Client: The target is an OmpR/PhoB-type domain-containing protein from an Acidobacteriota bacterium: MLARIRAALRRSPSSAVSSLRTFASPDLEIDFETRKVRAGTKNVRLTPKEFELLRYLVSQPGKPVPHRELLQAVWGPDYGDQTDYLRVFITHLRKKIEPNPAKPQYILTDPWVGYRFAGSTG

The starting binder is a nanobody, numbered sequentially rather than by an antibody scheme: QVQLVESGGGLVQAGGSLRLSCAASGILSPDSIMAWYRQDPGKQRALVARITADGTTKYDDSVKGRFTISRDNAKNTVHLQMNSLKPEDTAVYYCNAFDIDEAEFYWGQGTQVTVSS

Predicted structure:
């Protein structure tokens, strides 16, 4: 069962990604303005790159994001082949934000493609 | 803040050996990945070998059986033992580290390896 995505939009002259203010579900809350994350009852410290990857996925809810696109979005246009590194990074991020990292419900793997954010409940 | 310094490159005859070394001047996370890349003229850098902190390795097919990557976690150093060198191995070799906690890639300045026939 996917958590429902709730977005609070601020008035902003920037892109659709920068207009996303919050994501909220029972087990995960993200404040994109303050960069604060709560997983369950705990405040979670994310590094800048961890937060940027999470923001990028959440801004495209339900869409598979290819490995190359994620690598480029977080580390820049000269990256794209480092899929083993991305896999380790995603595993690390899951340990911080998933209620059960072995059975993720927010950051999902799409085999052959990349990763997807699935932040709603049925 | 992490700087990578390579050494051990140079000129060697085909069939010979070289050992590349790379030292990190800062602290890498416990889960960091260290690697050697190479760059042929006019091409993008390509992975030669990488090694995780727990010692798991991956090699480009063209170097399997000839090159060995190793690391010393206490000293934050990585080495590439290059045996049975071929003229095709001629390239600039770069040390690379990915620090998972910082989510940052670090690159050395590169060291030239030239294999003469």
């Amino acid at each position: 069962m996917l958590a429902r995505i709730r977005a609070a939009l601020r008035r902003s002259p920037s892109s659709a990604v920068s207009s996303l203010r919050t994501f909220a579900s029972p087990d995960l809350e993200i404040d994109f303005e303050t960069r604060k994350v709560r997983a369950g009852t705990k405040n979670v410290r994310l590094t800048p790159k961890e937060f940027e990857l999470l923001r990028y996925l959440v801004s495209q809810p339900g869409k598979p994001v290819p490995h190359r696109e994620l690598l480029q979005a977080v580390w820049g246009p000269d990256y794209g082949d480092q899929t083993d590194y991305l896999r380790v990074f995603i595993t690390h991020l899951r340990k911080k934000i998933e209620p059960n990292p072995a059975k993720p419900q927010y950051i999902l793997t799409d085999p052959w493609v990349g990763y997807r954010f699935a932040g709603s409940t049925g | 803040q992490v700087q990578l310094v390579e050494s051990g490159g140079g000129l060697v005859q085909a069939g010979g050996s070289l050992r590349l070394s790379c030292a990190a001047s800062g602290i890498l996370s416990p889960d960091s990945i260290m690697a050697w890349y190479r760059q042929d003229p006019g091409k993008q850098r390509a992975l030669v070998a990488r090694i995780t902190a727990d010692g798991t390795t991956k090699y480009d097919d063209s170097v399997k059986g000839r090159f060995t990557i190793s690391r010393d976690n206490a000293k934050n150093t990585v080495h590439l033992q290059m045996n049975s060198l071929k003229p095709e191995d001629t390239a600039v070799y770069y040390c690379n580290a990915f620090d998972i906690d910082e989510a940052e890639f670090y690159w050395g300045q590169g060291t030239q390896v030239t294999v003469s026939s």

Where do they meet?

Consultant: All structures and outcomes here are computed predictions, not measurements. The target's site is largely helical, with a hydrophobic patch of Trp75, Tyr85, Val88 and Phe89, bordered by Lys49, Asp84, His92 and a loop carrying Tyr79 and Gln82.

The binder's CDR3 covers the patch with Phe98, Ile100, Ala103 and Phe105, helped by Ile33 in CDR1. Arg50 and Lys58 in CDR2 form salt bridges with the target's Asp84, and Glu104 in CDR3 pairs with its Lys49. Framework Trp107 hydrogen-bonds to target Tyr79.

Client: What happens with Phe98Ala and Asp101Glu in the binder's CDR3?

Consultant: This variant outperforms the start by a wide margin in silico and becomes the reference, the design that further substitutions build on. Ala98 keeps contact with target Tyr85 but gives up Trp75. Glu101 stays peripheral, grazing target Thr47 and Glu50 instead of Thr47 and His92. Binder Ile100 gains target Phe89, and the Glu102 backbone hydrogen-bonds to Thr47. Removing the bulky ring may let CDR3 settle better, though neither substitution is isolated.

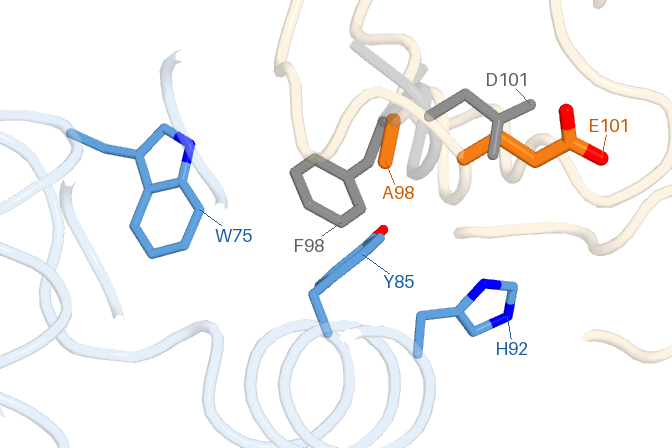
Phe98Ala and Asp101Glu near target Trp75, Tyr85 and His92, with old side chains gray, new ones orange and target residues blue. In every panel, a dashed line is a polar contact in that particular model; the discussion ignores those that don't recur across predictions.

Client: And Ile100Tyr, Glu101Gln and Ala103Glu?

Consultant: They underperform badly in silico, and the binder cannot be placed reliably. In the reference, Ile100 lies against target Val88, Phe89 and His92, and Ala103 against Phe89. A larger ring or a carboxylate may suit that mostly nonpolar surface poorly. Glu101 has little contact to lose.

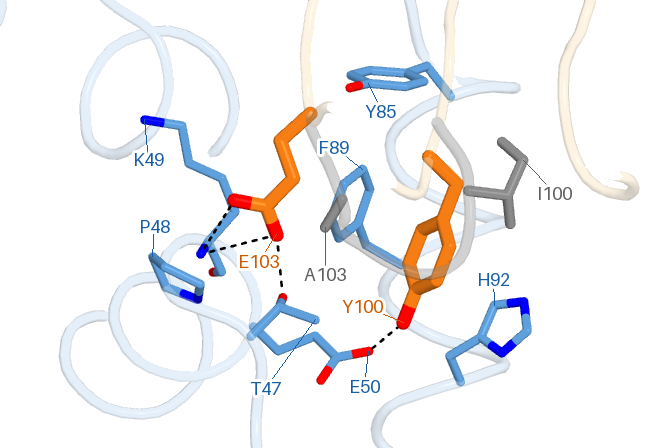
Ile100Tyr and Ala103Glu beside target Lys49, Tyr85, Phe89 and His92.

Client: How about Asp31Arg in CDR1, with Ile100Val and Phe105Tyr?

Consultant: In silico, that falls far below the reference, with no trustworthy pose. The binder's Phe105 normally nestles among target Trp75, Tyr79, Gln82, Tyr85 and Phe89, where an added hydroxyl could be costly to bury. Valine also shortens the hydrophobic reach of position 100, and Arg31 reverses a charge near target His92, so the cause is unresolved.

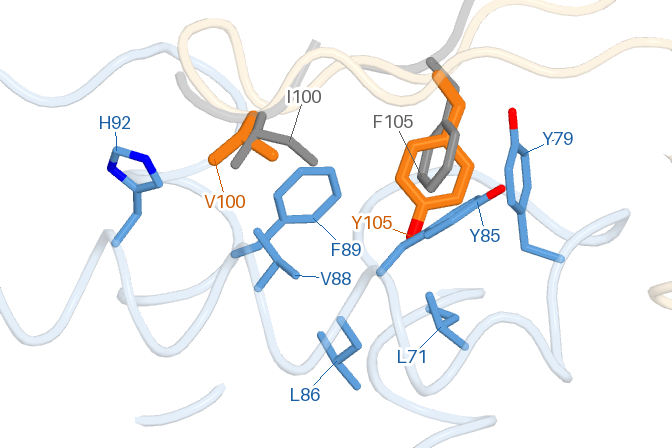
Phe105Tyr and Ile100Val among target Tyr79, Tyr85, Val88 and Phe89.

Client: What do Ile100Leu and Phe105Glu give?

Consultant: A variant that greatly underperforms in silico and has no dependable docking arrangement. Leucine keeps position 100 hydrophobic, whereas glutamate puts a charge where phenylalanine meets the target's aromatic rings. On chemical grounds, Phe105Glu is the likelier culprit.

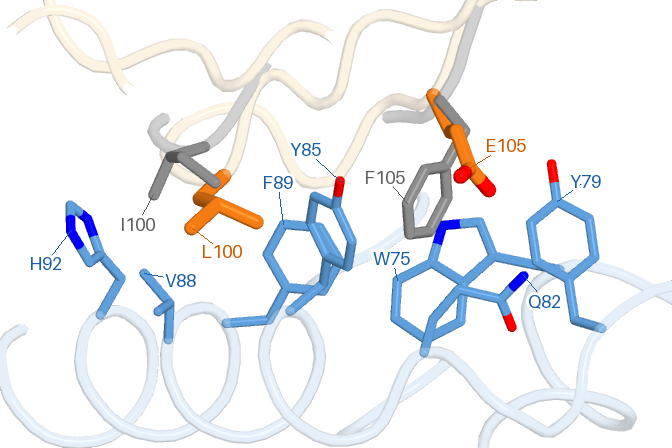
Ile100Leu and Phe105Glu laid onto the reference pose, with target Trp75, Tyr79, Tyr85 and Phe89.

Client: What about Met34Leu in CDR1, with Ala98Val and Asp99Asn in CDR3?

Consultant: This outperforms the reference in silico, and all three substitutions carry forward. Val98 touches target Tyr85 as alanine does, but offers more nonpolar surface. Position 34 has no persistent target contact either way, and Asn99 drops a faint one with Phe89. Binder Ile100 moves from target Val88, Phe89 and His92 onto Tyr85. A snugger fit around Tyr85 is plausible, but the credit belongs to the set.

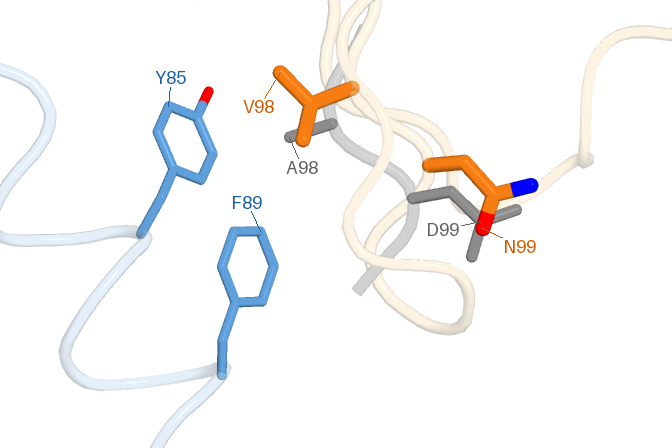
Ala98Val and Asp99Asn next to target Tyr85 and Phe89.

Client: From there, how do Ile100Met and Glu102Asp fare?

Consultant: They roughly match the reference in silico and are not kept. Flexible Met100 reaches target Val88 and Phe89 as well as Tyr85, while Asp102, like the glutamate, only skims the edge around target Thr47 and Lys49. Broader contact brings no evident advantage here.

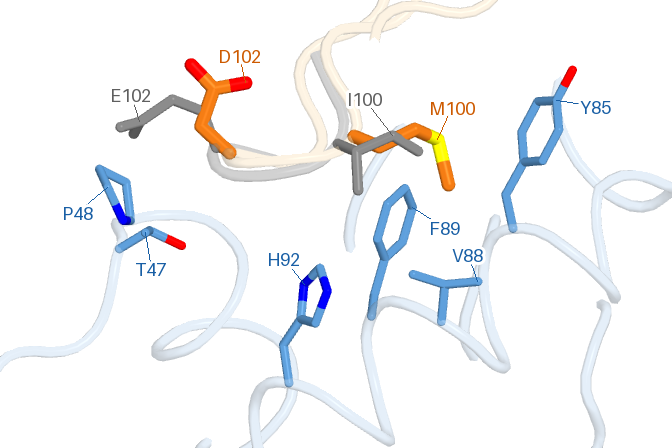
Ile100Met and Glu102Asp with target Thr47, Tyr85, Val88 and Phe89.

Client: Suppose CDR3 takes Val98Phe, Ile100Leu and Phe105Trp.

Consultant: Then it underperforms heavily in silico. Phe98 regains target Trp75, Leu100 leaves Tyr85 for Val88 and His92, and Trp105 keeps its other neighbors but loses Phe89. The larger rings may crowd the loop, which would agree with the earlier gain when Phe98 is removed.

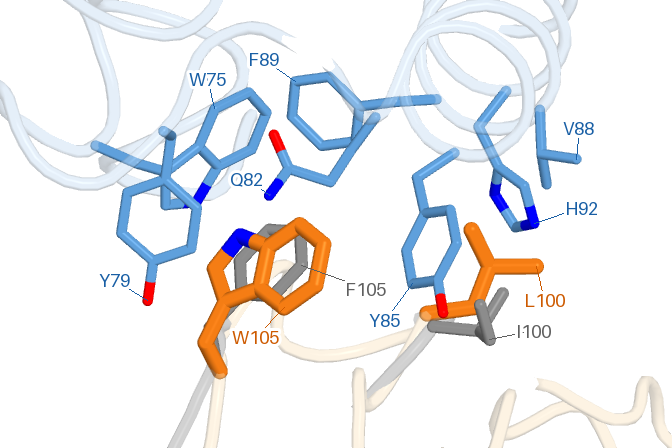
Phe105Trp and Ile100Leu against target Trp75, Tyr85, Val88, Phe89 and His92.

Client: What of Arg50Met and Lys58Arg in CDR2?

Consultant: The reference far outperforms this pair in silico. Arg58 preserves a salt bridge to target Asp84, but neutral Met50 cannot and merely brushes Tyr85. That suggests the charge pairing from Arg50 matters, although binder Ile100 also shifts from target Tyr85 to Val88.

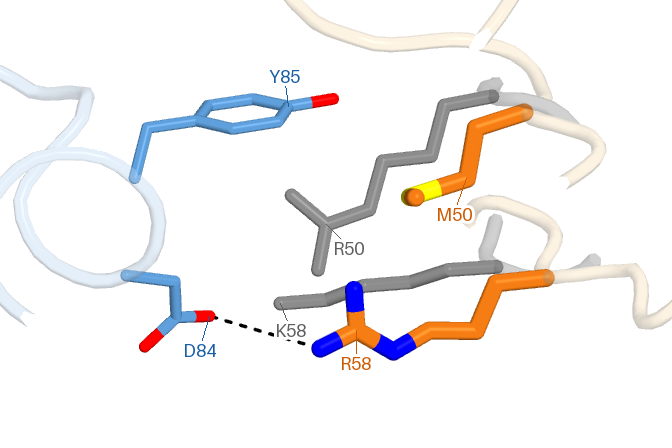
Arg50Met and Lys58Arg facing target Asp84 and Tyr85.

Client: And Ile33Tyr with Phe105Tyr?

Consultant: That underperforms severely in silico, leaving the binder's placement uncertain. Ile33 and Phe105 both rest against target Tyr85 in the reference. Tyrosine adds bulk and polarity at each, which may disrupt the fit around that ring.

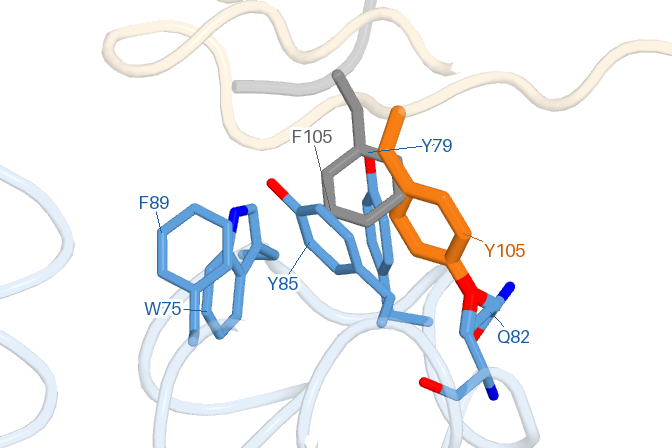
Phe105Tyr amid target Trp75, Tyr79, Gln82, Tyr85 and Phe89.

Client: How does Lys58Arg do alongside Ala103Thr?

Consultant: It comes out about level in silico, so the reference stands. Thr103 hydrogen-bonds to target Thr47 and contacts Lys49, Trp75 and Phe89, but lacks alanine's backbone hydrogen bond to Trp75. Here Arg58 loses the bridge to target Asp84. Either that bridge is dispensable or gains elsewhere offset it.

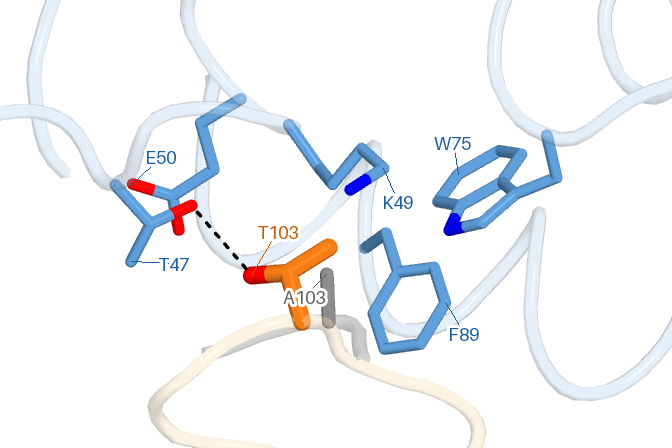
Ala103Thr beside target Thr47, Lys49, Trp75 and Phe89.

Client: What follows from Leu34Met, Thr56Arg and Ala103Tyr?

Consultant: The variant underperforms by a large margin in silico. Binder positions 34 and 56, in CDR1 and CDR2, make no lasting target contact before or after. Tyr103 retains alanine's contacts, reaches target His92, and hydrogen-bonds to Glu50 and the backbone of Phe89 and Leu93. These richer contacts do not explain the loss; strain from fitting the ring is one possibility.

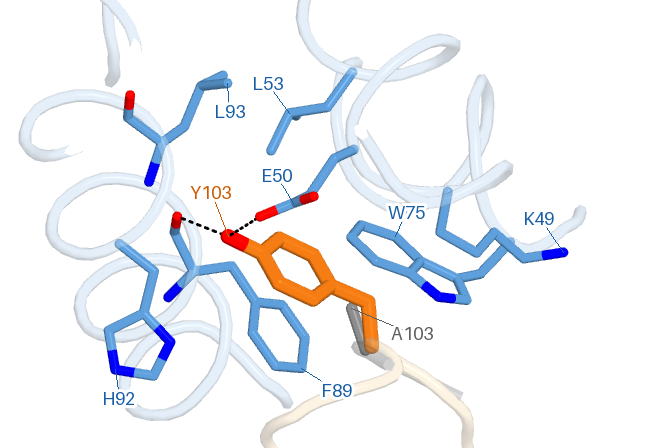
Ala103Tyr among target Lys49, Glu50, Trp75, Phe89, His92 and Leu93.

Client: What about Lys58Ser and Val98Ile?

Consultant: In silico they underperform sharply, and the pose shifts. Ser58 lets go of target Asp84, while Ile98 now touches Asp84 as well as Tyr85. Binder Ile33 and Ile100 both leave Tyr85, and Ala103 loses its backbone hydrogen bond to target Trp75. Since an earlier variant tolerates losing the bridge from position 58, extra bulk at 98 may be what displaces the binder.

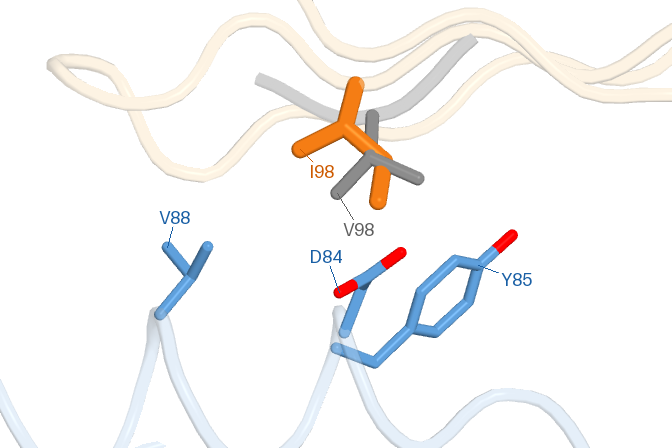
Val98Ile near target Asp84, Tyr85 and Val88, with the old binder laid onto the new pose.

Client: And if Phe105Tyr comes with Ile33Val?

Consultant: It greatly underperforms in silico, and no convincing pose emerges. Valine trims a side chain that touches target Tyr85. Phe105Tyr is now common to several poor variants with different partners, which strengthens the suspicion that its hydroxyl is unwelcome among the target's aromatics, without proving it.

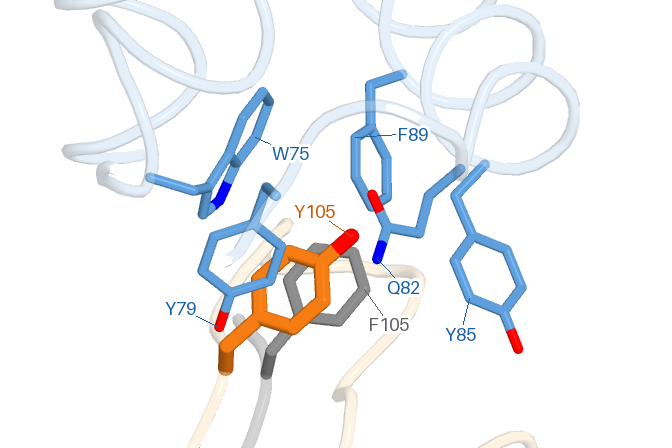
Phe105Tyr with target Trp75, Tyr79, Gln82, Tyr85 and Phe89.

Client: How do Val98Leu, Glu101Arg and Ala103Gly compare?

Consultant: They trail the reference by a long way in silico, with a pose too uncertain to read. Leucine may fit less well against target Tyr85, and Arg101 reverses a peripheral charge. Glycine removes the methyl group facing target Lys49 and Phe89 and could loosen the backbone that bonds to Trp75.

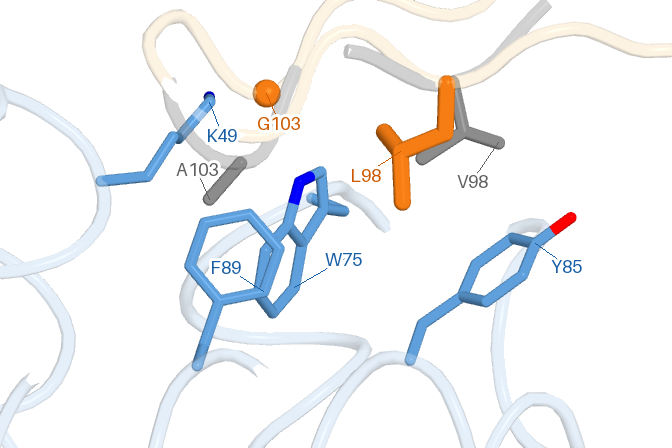
Ala103Gly and Val98Leu near target Lys49, Trp75, Tyr85 and Phe89.

Client: What is the result of Ile33Met, Val98Thr and Glu102Gly?

Consultant: Severe underperformance in silico, without a reliable placement. Both Ile33 and Val98 meet target Tyr85 in the reference; methionine changes the shape of one, and threonine makes the other polar. Glu102 only grazes target Thr47, Pro48 and Lys49, so any harm from glycine might come through loop flexibility.

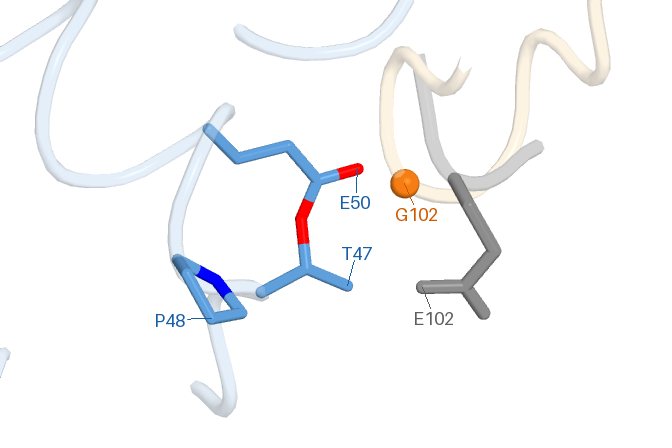
Glu102Gly by target Thr47, Pro48 and Glu50.

Client: What about Arg50Lys, Ala103Val and Phe105Leu?

Consultant: Conservative as they look, they underperform heavily in silico. Lys50 keeps the charge but not the bridge to target Asp84. Val103 adds contact with target Glu50, while Leu105 loses Gln82 and gains a backbone hydrogen bond to Tyr79. The binder's Lys58 and Glu104 lose their salt bridges too, and a new one from framework Arg45 to target Asp78 apparently fails to compensate.

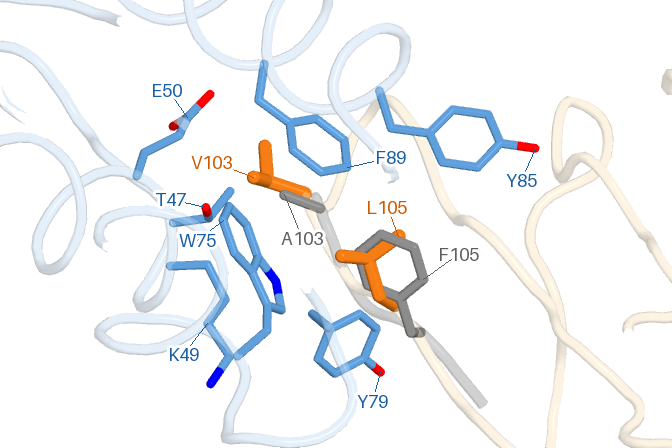
Phe105Leu and Ala103Val among target Lys49, Glu50, Trp75, Tyr79 and Phe89.

Client: And Ile100Tyr with Phe105Thr?

Consultant: The reference outperforms this variant by far in silico, and the new pose is unresolved. Small, polar threonine probably cannot fill the space phenylalanine occupies among the target's rings, while Tyr100 replaces an aliphatic contact with target Tyr85 by something bulkier. Either could contribute.

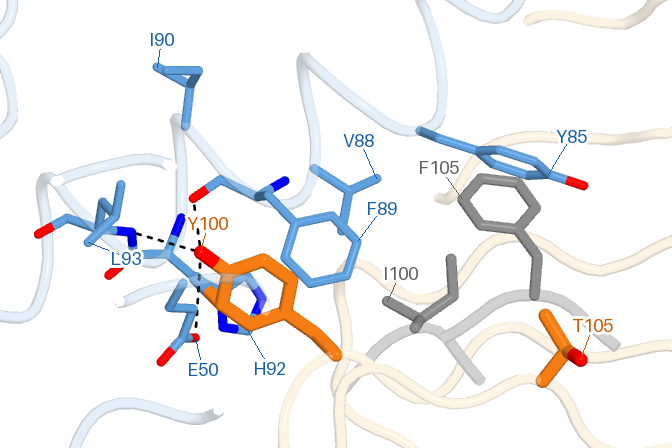
Ile100Tyr and Phe105Thr with target Tyr85, Val88, Phe89 and His92.

Client: Which design is best overall?

Consultant: The one carrying Met34Leu, Phe98Val, Asp99Asn and Asp101Glu relative to the start, which it far outperforms in silico. Its confidently predicted interface also includes framework hydrogen bonds from Gln44 to target Arg68 and from the Leu47 backbone to target Asp81. Its sequence is: QVQLVESGGGLVQAGGSLRLSCAASGILSPDSILAWYRQDPGKQRALVARITADGTTKYDDSVKGRFTISRDNAKNTVHLQMNSLKPEDTAVYYCNAVNIEEAEFYWGQGTQVTVSS

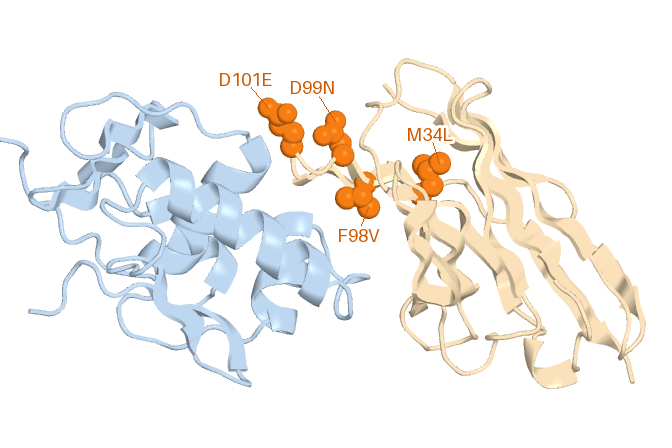
The whole final complex, target pale blue and binder pale orange, with side chains that differ from the start as orange spheres.

Client: So what does this target want from a binder?

Consultant: The predictions favor closely fitted hydrophobic side chains around the target's Tyr85: phenylalanine at binder position 105, a small nonpolar residue such as valine at 98, isoleucine at 33, and isoleucine or methionine at 100. Position 103 does best kept small, as alanine or threonine. Around that core, they favor Arg50 pairing with target Asp84, Glu104 with target Lys49, and Trp107 hydrogen-bonding to target Tyr79. The bridge from Lys58 seems more negotiable.

They disfavor variants that replace Phe105, Ile33 or Arg50, make position 98 polar or larger than valine, or put tyrosine at 100 or 103. Because the substitutions come in groups, each of these preferences is an inference. Extra contacts alone are a poor guide to predicted binding, so avoid adding bulk at the expense of the existing fit.